Target, a lysozyme from Pseudomonadota: MADFPWDQVVKDLSVFEGRFSYMYLDTVGCVTVGVGKMLPDAAAARKLPFVDRVTGSAATADDIANDFASVKKQTAGLLASKYKPFTKIDLPDTEIDKLLLAEAEDFDGQVRRNFSGYDDYPVDARRVILDMAFNLGMGGLLKFKKFKAAAEAHDWATAAAECKRGGIQQSRNDWAKNLLLEVAQAG

Starting nanobody: EVQLQASGGGFVQPGGSLRLSCAASGYTDSIPIMGWFRQAPGKEREFVSAIYLRREGYTYYADSVKGRFTISRDNSKNTVYLQMNSLRAEDTATYYCAPLPRHFEEGDIEEYDYWGQGTQVTVSS

The predicted pose of the binder on its target:
Amino acid sequence: MADFPWDQVVKDLSVFEGRFSYMYLDTVGCVTVGVGKMLPDAAAARKLPFVDRVTGSAATADDIANDFASVKKQTAGLLASKYKPFTKIDLPDTEIDKLLLAEAEDFDGQVRRNFSGYDDYPVDARRVILDMAFNLGMGGLLKFKKFKAAAEAHDWATAAAECKRGGIQQSRNDWAKNLLLEVAQAG
Amino acid sequence: EVQLQASGGGFVQPGGSLRLSCAASGYTDSIPIMGWFRQAPGKEREFVSAIYLRREGYTYYADSVKGRFTISRDNSKNTVYLQMNSLRAEDTATYYCAPLPRHFEEGDIEEYDYWGQGTQVTVSS
């Protein structure tokens, strides 16, 4: 537990999920910030410690509401980078990291409650399972019944064959498969 | 591999309706978002609509189709539908469905070159 590579998990998730300091629209037009943090309404956004991009001063509740509304009214389906000009406030990197780590730790706990023997799994297998949990949610992850059974049996070759996700980049799927194959060979 | 088959296109008069289907096969349990795109000859592919498959109440429509098109899903059949009402000549295109990422970045199109065959919708005055 103390040796678990949380810094690597945060780094991997930032790369795979994308990382944006400003509010943007996800594919279905939901306002999002940081590393895939969905903001269902302006009230959710107001809970986050945004700062003015130019001055660095704490954003007011009105600043947050204005950026949320400005982004929410845009067309979805643009590159995430195209939403930046509609915004004036950023979530600081330290706050993005804190939020991401807290979410990853929450998923780690949820995986532990649902995957038998999780604390005995190889570190790199846990990294893949956490990536899947973060990306899919626990409900989505638990639909991978063959993957789960393989993981619980420490059958990492079968887990590698059963971990492919739809709707993500091929490089992310290849990363997960190859890491589990390395675990299988080490083992 | 995910295999996507769009169907239900056809020839209709302006003001008519069509319902498109997108059936997914393969490892579909992990797909979070399905979307519809369309492409007219000589034009770029246009994003039309999307739906979260694992969360209710989250749909998207391009402004050009909002109020006329409805996206829905049948959870039991791994099928997504696009109900197209009040069709116009400018809706004429080949319609494609695809699994979608949670946000778009440069290079995502290369990862989604796996569009399958589209279905032709022709709206003729």

The site combined a target loop carrying Thr27 and Val28, a patch formed by Glu17, Phe20 and Tyr24, the Ala76 to Ala80 stretch, and a glycine-rich loop around Gly166. Numbering is sequential along each chain, with no antibody scheme. All structures and outcomes here were computed, and none was measured in a lab.

The first design was His103Tyr in CDR3. The histidine had packed against target Glu17, Phe20 and Tyr24 and hydrogen bonded with the Glu17 backbone and Thr27. With tyrosine introduced, predicted affinity fell sharply. No reliable pose emerged, so crowding by the larger ring was only a guess.

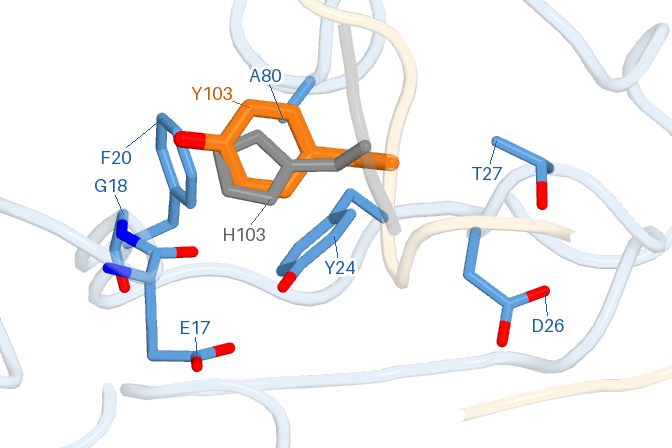
His103Tyr near target Glu17, Phe20, Tyr24 and Thr27, with the old side chain gray, the new one orange and the target blue. Only one of the repeated predictions is pictured each time, with dashes for its possible hydrogen bonds; the text counts only contacts that most of the models share.

Next came Pro32Lys/Phe104Leu. Pro32 in CDR1 had only grazed target Gly166, while Phe104 in CDR3 lay against target Thr27, Gly77 and Leu79 and shared a backbone hydrogen bond with Ala80. Affinity was expected to drop steeply. The complex could not be placed with confidence, leaving no contacts to implicate either mutation.

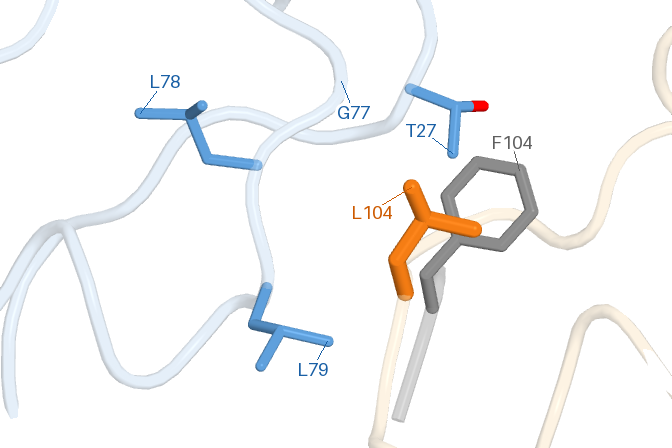
Phe104Leu beside target Thr27, Gly77, Leu78 and Leu79.

Pro32Lys was then tried alone, replacing that marginal contact with target Gly166. The computed outcome was positive for binding, and this became the best design so far. Lys32 hydrogen bonded to the backbone of target Asn135, probably because its long chain could deliver a donor where proline offered none. The gain came despite lost contacts elsewhere, including binder Arg102's salt bridge to target Glu17.

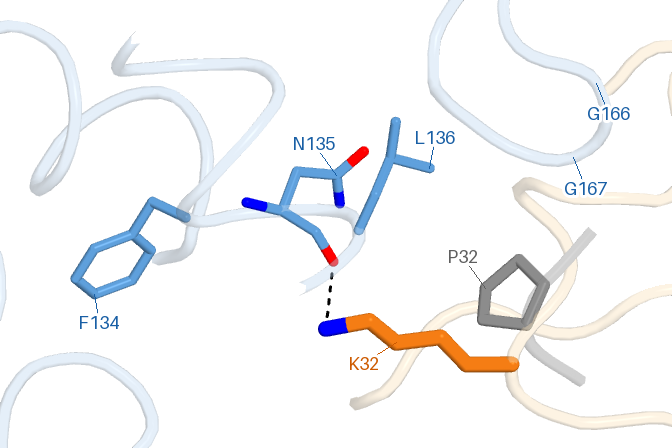
Pro32Lys with target Phe134, Asn135, Leu136 and Gly166.

Asp29Phe changed a CDR1 residue that rested against target Lys143. When it was introduced, modelled binding held steady, and it was not kept. Phenylalanine rested on the same lysine, suggesting that this contact did not depend on a negative charge.

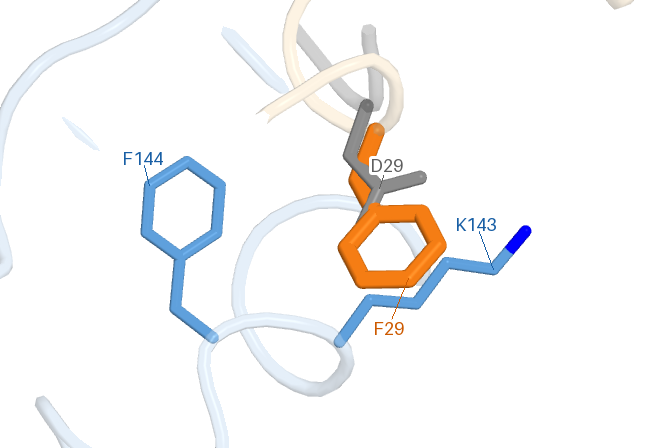
Asp29Phe beside target Lys143 and Phe144.

His103Phe replaced a histidine that now touched target Phe20, Tyr24 and Ala80, with a backbone hydrogen bond to Thr27. This variant was predicted to perform worse than the best design so far. The phenyl ring met target Glu17, Gly18, Phe20 and Ala80 but lost Tyr24 and the Thr27 bond. Aromatic bulk apparently could not stand in for histidine's smaller, polar ring.

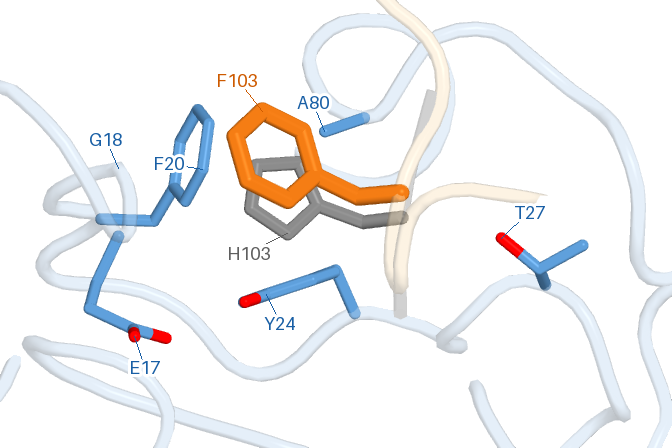
His103Phe among target Glu17, Gly18, Phe20, Tyr24, Thr27 and Ala80.

Tyr52Gln altered a CDR2 tyrosine that hydrogen bonded to target Asp26 and packed against Asp26, Val28 and Met38. The model expected binding to fall a long way. Glutamine kept only Val28, and binder Arg55 also lost target Met38. A flexible amide probably could neither cover that surface nor hold a donor in place for the aspartate.

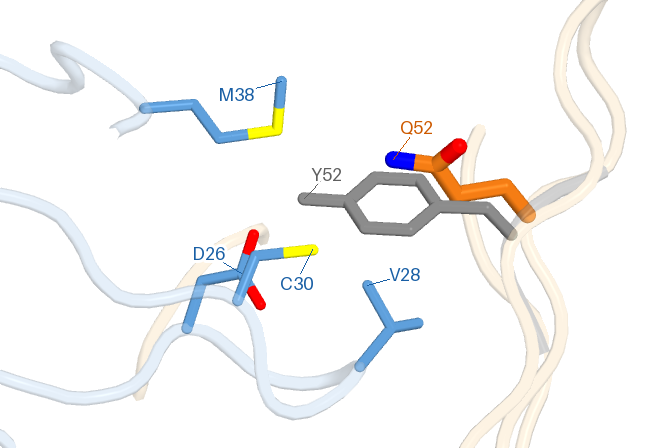
Tyr52Gln with target Asp26, Val28, Cys30 and Met38.

Asp29Phe/Glu105Gln changed the binder's contacts with target Lys143 and Phe20, respectively. With the pair in place, predicted affinity fell. Phe29 reached both Lys143 and Phe144 on the target, while Gln105 merely brushed Phe20 and its surroundings. Since Asp29Phe alone had been neutral, the loosened contact at 105 was the likelier cause.

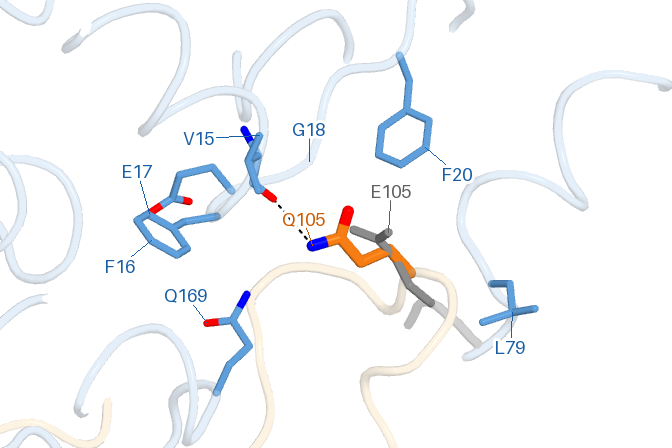
Glu105Gln near target Phe16, Glu17, Phe20 and Leu79.

His103Asp put a carboxylate where the histidine met target Phe20, Tyr24 and Ala80. The prediction was a large decrease in affinity. There was no trustworthy pose, but a negative charge would plausibly sit poorly among aromatic rings and close to target Glu17.

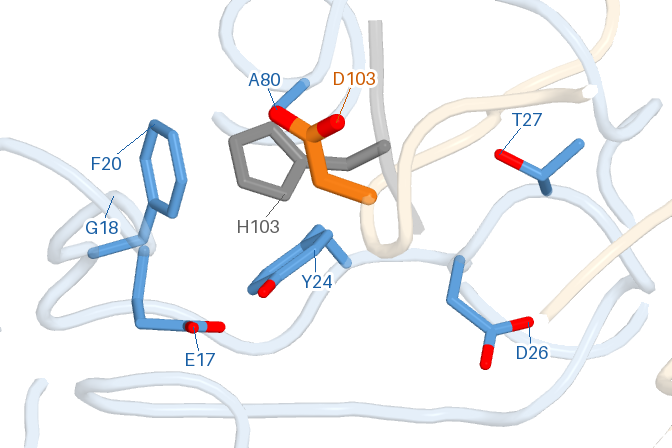
His103Asp laid onto the earlier design's pose, near target Glu17, Phe20, Tyr24 and Ala80.

Asp29Phe/Phe104Leu combined mutations at the residue touching target Lys143 and the one lying on Thr27, Gly77 and Leu79. The computed result was flat for binding, so neither was kept. Phe29 stayed on Lys143, and Leu104 preserved phenylalanine's contacts, including the backbone bond to target Ala80. Leucine seemed sufficient here, which left the earlier result for Pro32Lys/Phe104Leu unexplained.

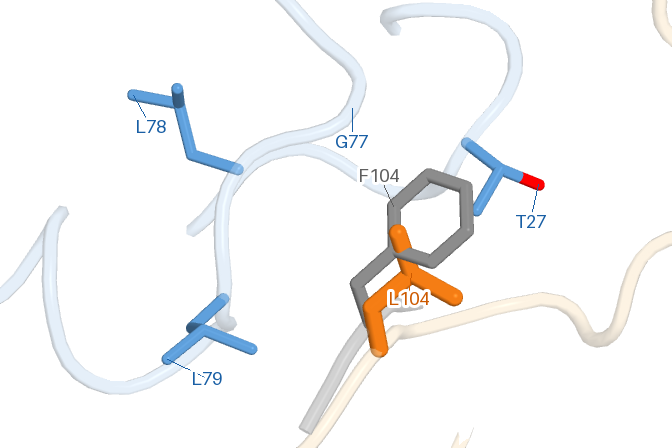
Phe104Leu against target Thr27, Gly77, Leu78 and Leu79.

In Asp29Phe/Arg102Pro, the Lys143 contact was changed alongside a CDR3 arginine that held target Thr27 through its backbone and both touched and hydrogen bonded to Gly36. Modelled binding declined. Phe29 lay on target Lys143 and Phe144, and Pro102 retained the Thr27 bonds but lost Gly36. Given that Asp29Phe was tolerated alone, the missing reach of arginine probably mattered.

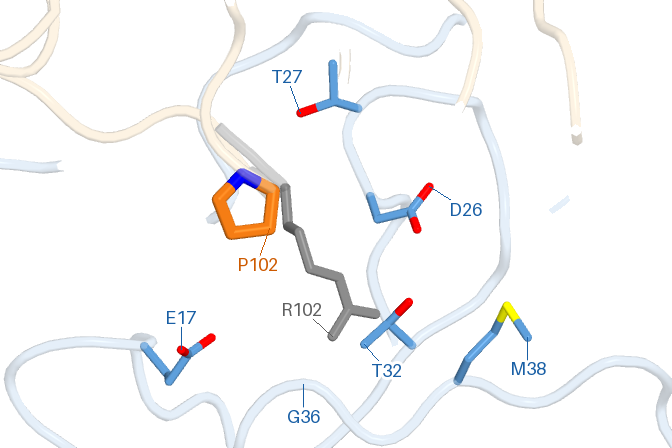
Arg102Pro near target Asp26, Thr27, Gly36 and Met38.

Phe104Leu/Asp108Ser paired the residue on target Thr27, Gly77 and Leu79 with a CDR3 aspartate that had no stable target contact. The variant was predicted to outperform the best design so far, and both mutations were carried forward. Leu104 kept the same partners, and Ser108 made no lasting contact either. Binder His103 regained its bond to the target Glu17 backbone, while several contacts with Thr27 disappeared. The loop may have settled differently, but the contacts did not clearly explain the gain, and neither mutation was tested alone.

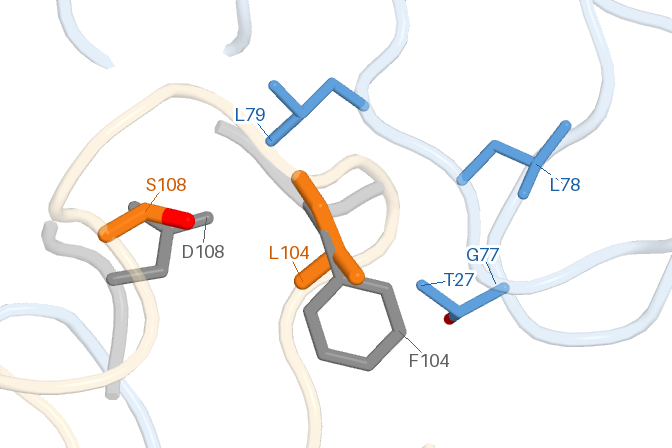
Phe104Leu/Asp108Ser, with target Thr27, Gly77, Leu78 and Leu79.

Glu111Lys reversed the charge of a CDR3 residue that touched target Gln169 and hydrogen bonded to Ser171 and the Gln170 backbone. The model expected binding to hold, and the glutamate stayed. Lys111 had no persistent target contact, so those bonds apparently contributed little overall.

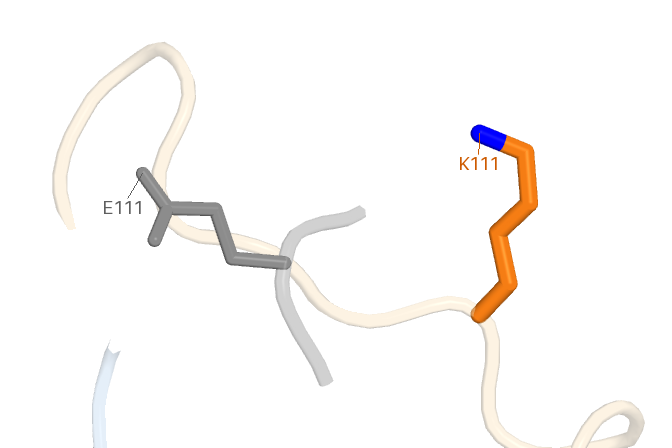
Glu111Lys, with the old binder laid onto the new pose and no target residue close enough to draw.

Thr59Phe/His103Asn changed a CDR2 residue that skimmed target Val28, plus the histidine that bonded to the Glu17 backbone and touched Phe20, Tyr24 and Ala80. With both introduced, predicted affinity went down. Phe59 still only skimmed Val28. Asn103 kept the Glu17 bond and both aromatic neighbors and added a hydrogen bond to Tyr24, but lost Ala80. Asparagine may have filled the site less well, although the two mutations could not be separated.

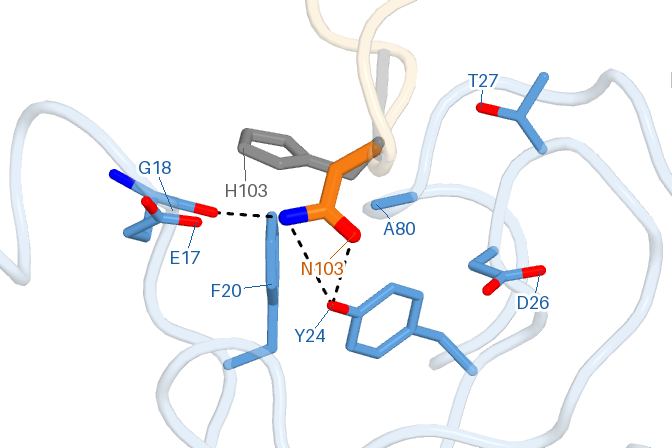
His103Asn among target Glu17, Phe20, Tyr24 and Ala80.

Asp29Glu/Lys32Phe changed the CDR1 residues that touched target Lys143 and bonded to the Asn135 backbone. Affinity was expected to decrease greatly. No dependable pose resulted. Phenylalanine's side chain cannot donate lysine's hydrogen bond, which made it a reasonable suspect, but Asp29Glu could not be ruled out.

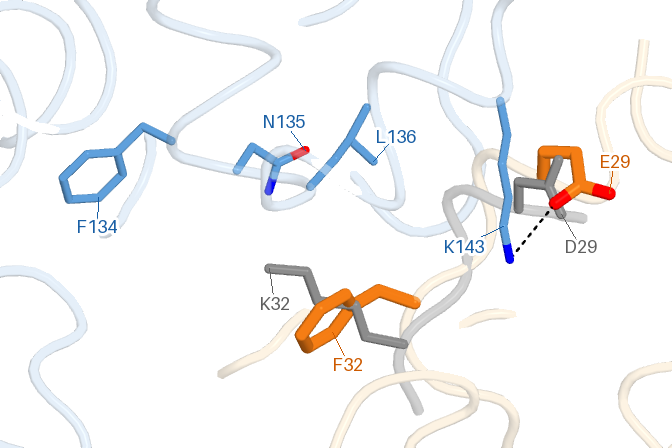
Asp29Glu/Lys32Phe with target Phe134, Asn135, Leu136 and Lys143.

Tyr52Phe removed just the hydroxyl from the residue that bonded to target Asp26 and lay on Val28 and Met38. The computed effect on binding was strongly negative, and the pose became uncertain. Taken with Tyr52Gln, this suggested that the site needed ring and hydroxyl together.

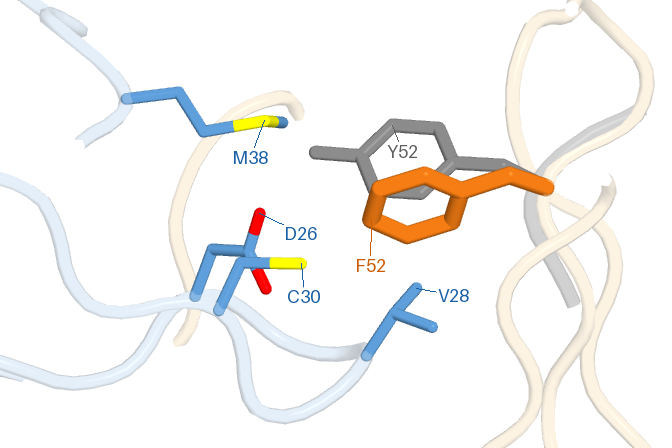
Tyr52Phe laid onto the earlier design's pose, beside target Asp26, Val28 and Met38.

Ser30Ile replaced a CDR1 serine that packed against target Arg165 and hydrogen bonded to the Gly166 backbone. Modelled binding declined severely. Isoleucine touched target Leu136, Phe144 and Arg165 but lost the hydrogen bond, and the added hydrophobic contact evidently did not compensate.

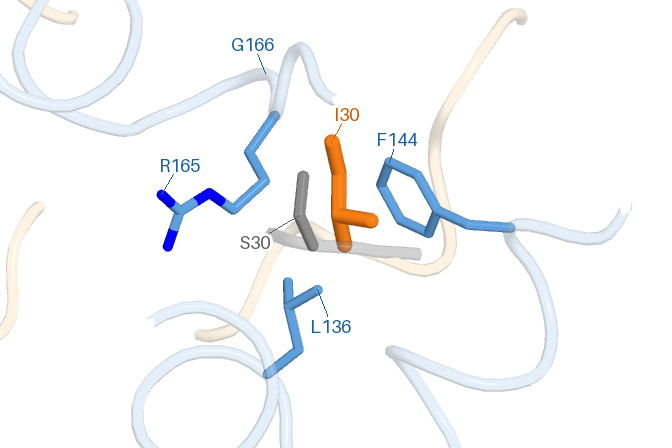
Ser30Ile with target Leu136, Phe144, Arg165 and Gly166.

Ser30Lys put a long, charged chain in place of the same serine beside target Arg165 and Gly166. It was predicted to perform far worse than the best design so far. Lysine touched only target Phe144, giving up both of serine's partners. Both substitutions pointed to a need for a small side chain able to bond to the nearby backbone.

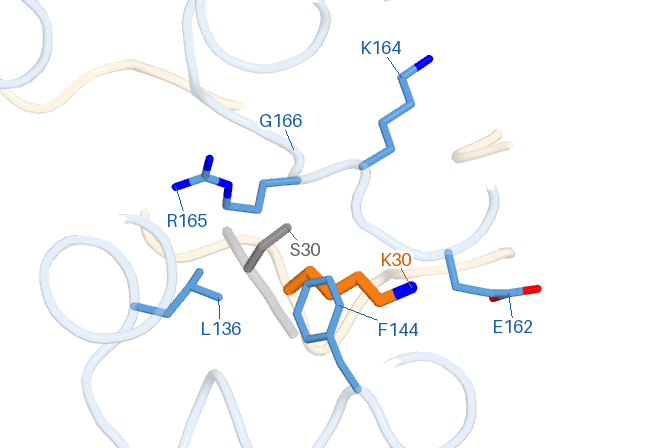
Ser30Lys near target Leu136, Phe144, Lys164, Arg165 and Gly166.

Ile31Gln/Tyr58Phe changed a CDR1 residue that lightly brushed target Gly166 and Gly167 and a CDR2 tyrosine resting on target Cys30. The model expected binding to fall drastically. It gave no convincing pose, and the earlier contacts did not explain the loss or single out either mutation.

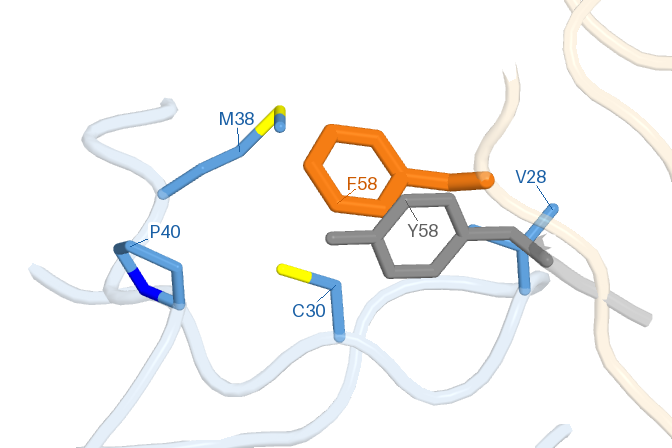
Tyr58Phe beside target Val28, Cys30, Met38 and Pro40.

The best design overall was Pro32Lys/Phe104Leu/Asp108Ser: EVQLQASGGGFVQPGGSLRLSCAASGYTDSIKIMGWFRQAPGKEREFVSAIYLRREGYTYYADSVKGRFTISRDNSKNTVYLQMNSLRAEDTATYYCAPLPRHLEEGSIEEYDYWGQGTQVTVSS

It was predicted to bind far better than the starting nanobody, with moderate confidence in the modelled interface.

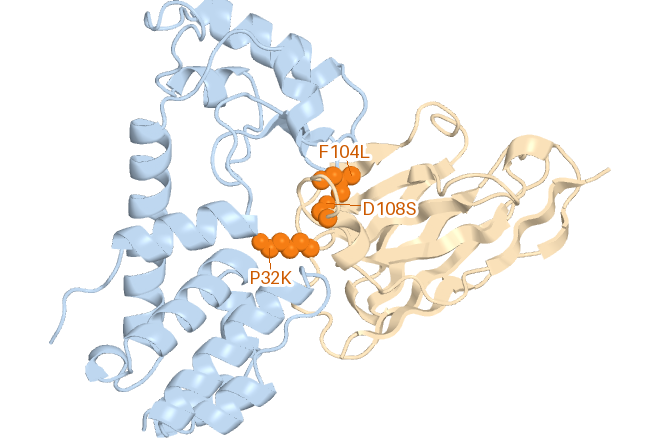
The final complex, with the target pale blue, the binder pale orange and the side chains that differ from the start as orange spheres.

For this target, the predictions favored well-placed hydrogen bonds, many to its backbone, backed by close packing. In CDR1, that meant a small serine at 30 for target Gly166 and a long lysine at 32 for target Asn135. In CDR2, it meant tyrosine at 52, with its hydroxyl on target Asp26 and its ring against Val28 and Met38. In CDR3, they favored arginine at 102 reaching target Gly36, histidine at 103 against target Phe20 and Tyr24, and a hydrophobic residue at 104 by target Gly77 and Leu79. Leucine there did best when paired with serine at 108.

Binder positions 29 and 111 each tolerated a very different side chain without a predicted gain. The predictions argued against bulk at 30, losing either ring or hydroxyl at 52, and larger aromatics or an acid at 103. Less firmly, because they were only tried in pairs, they also disfavored phenylalanine at 32, proline at 102, asparagine at 103, glutamine at 105 and the Ile31Gln/Tyr58Phe combination.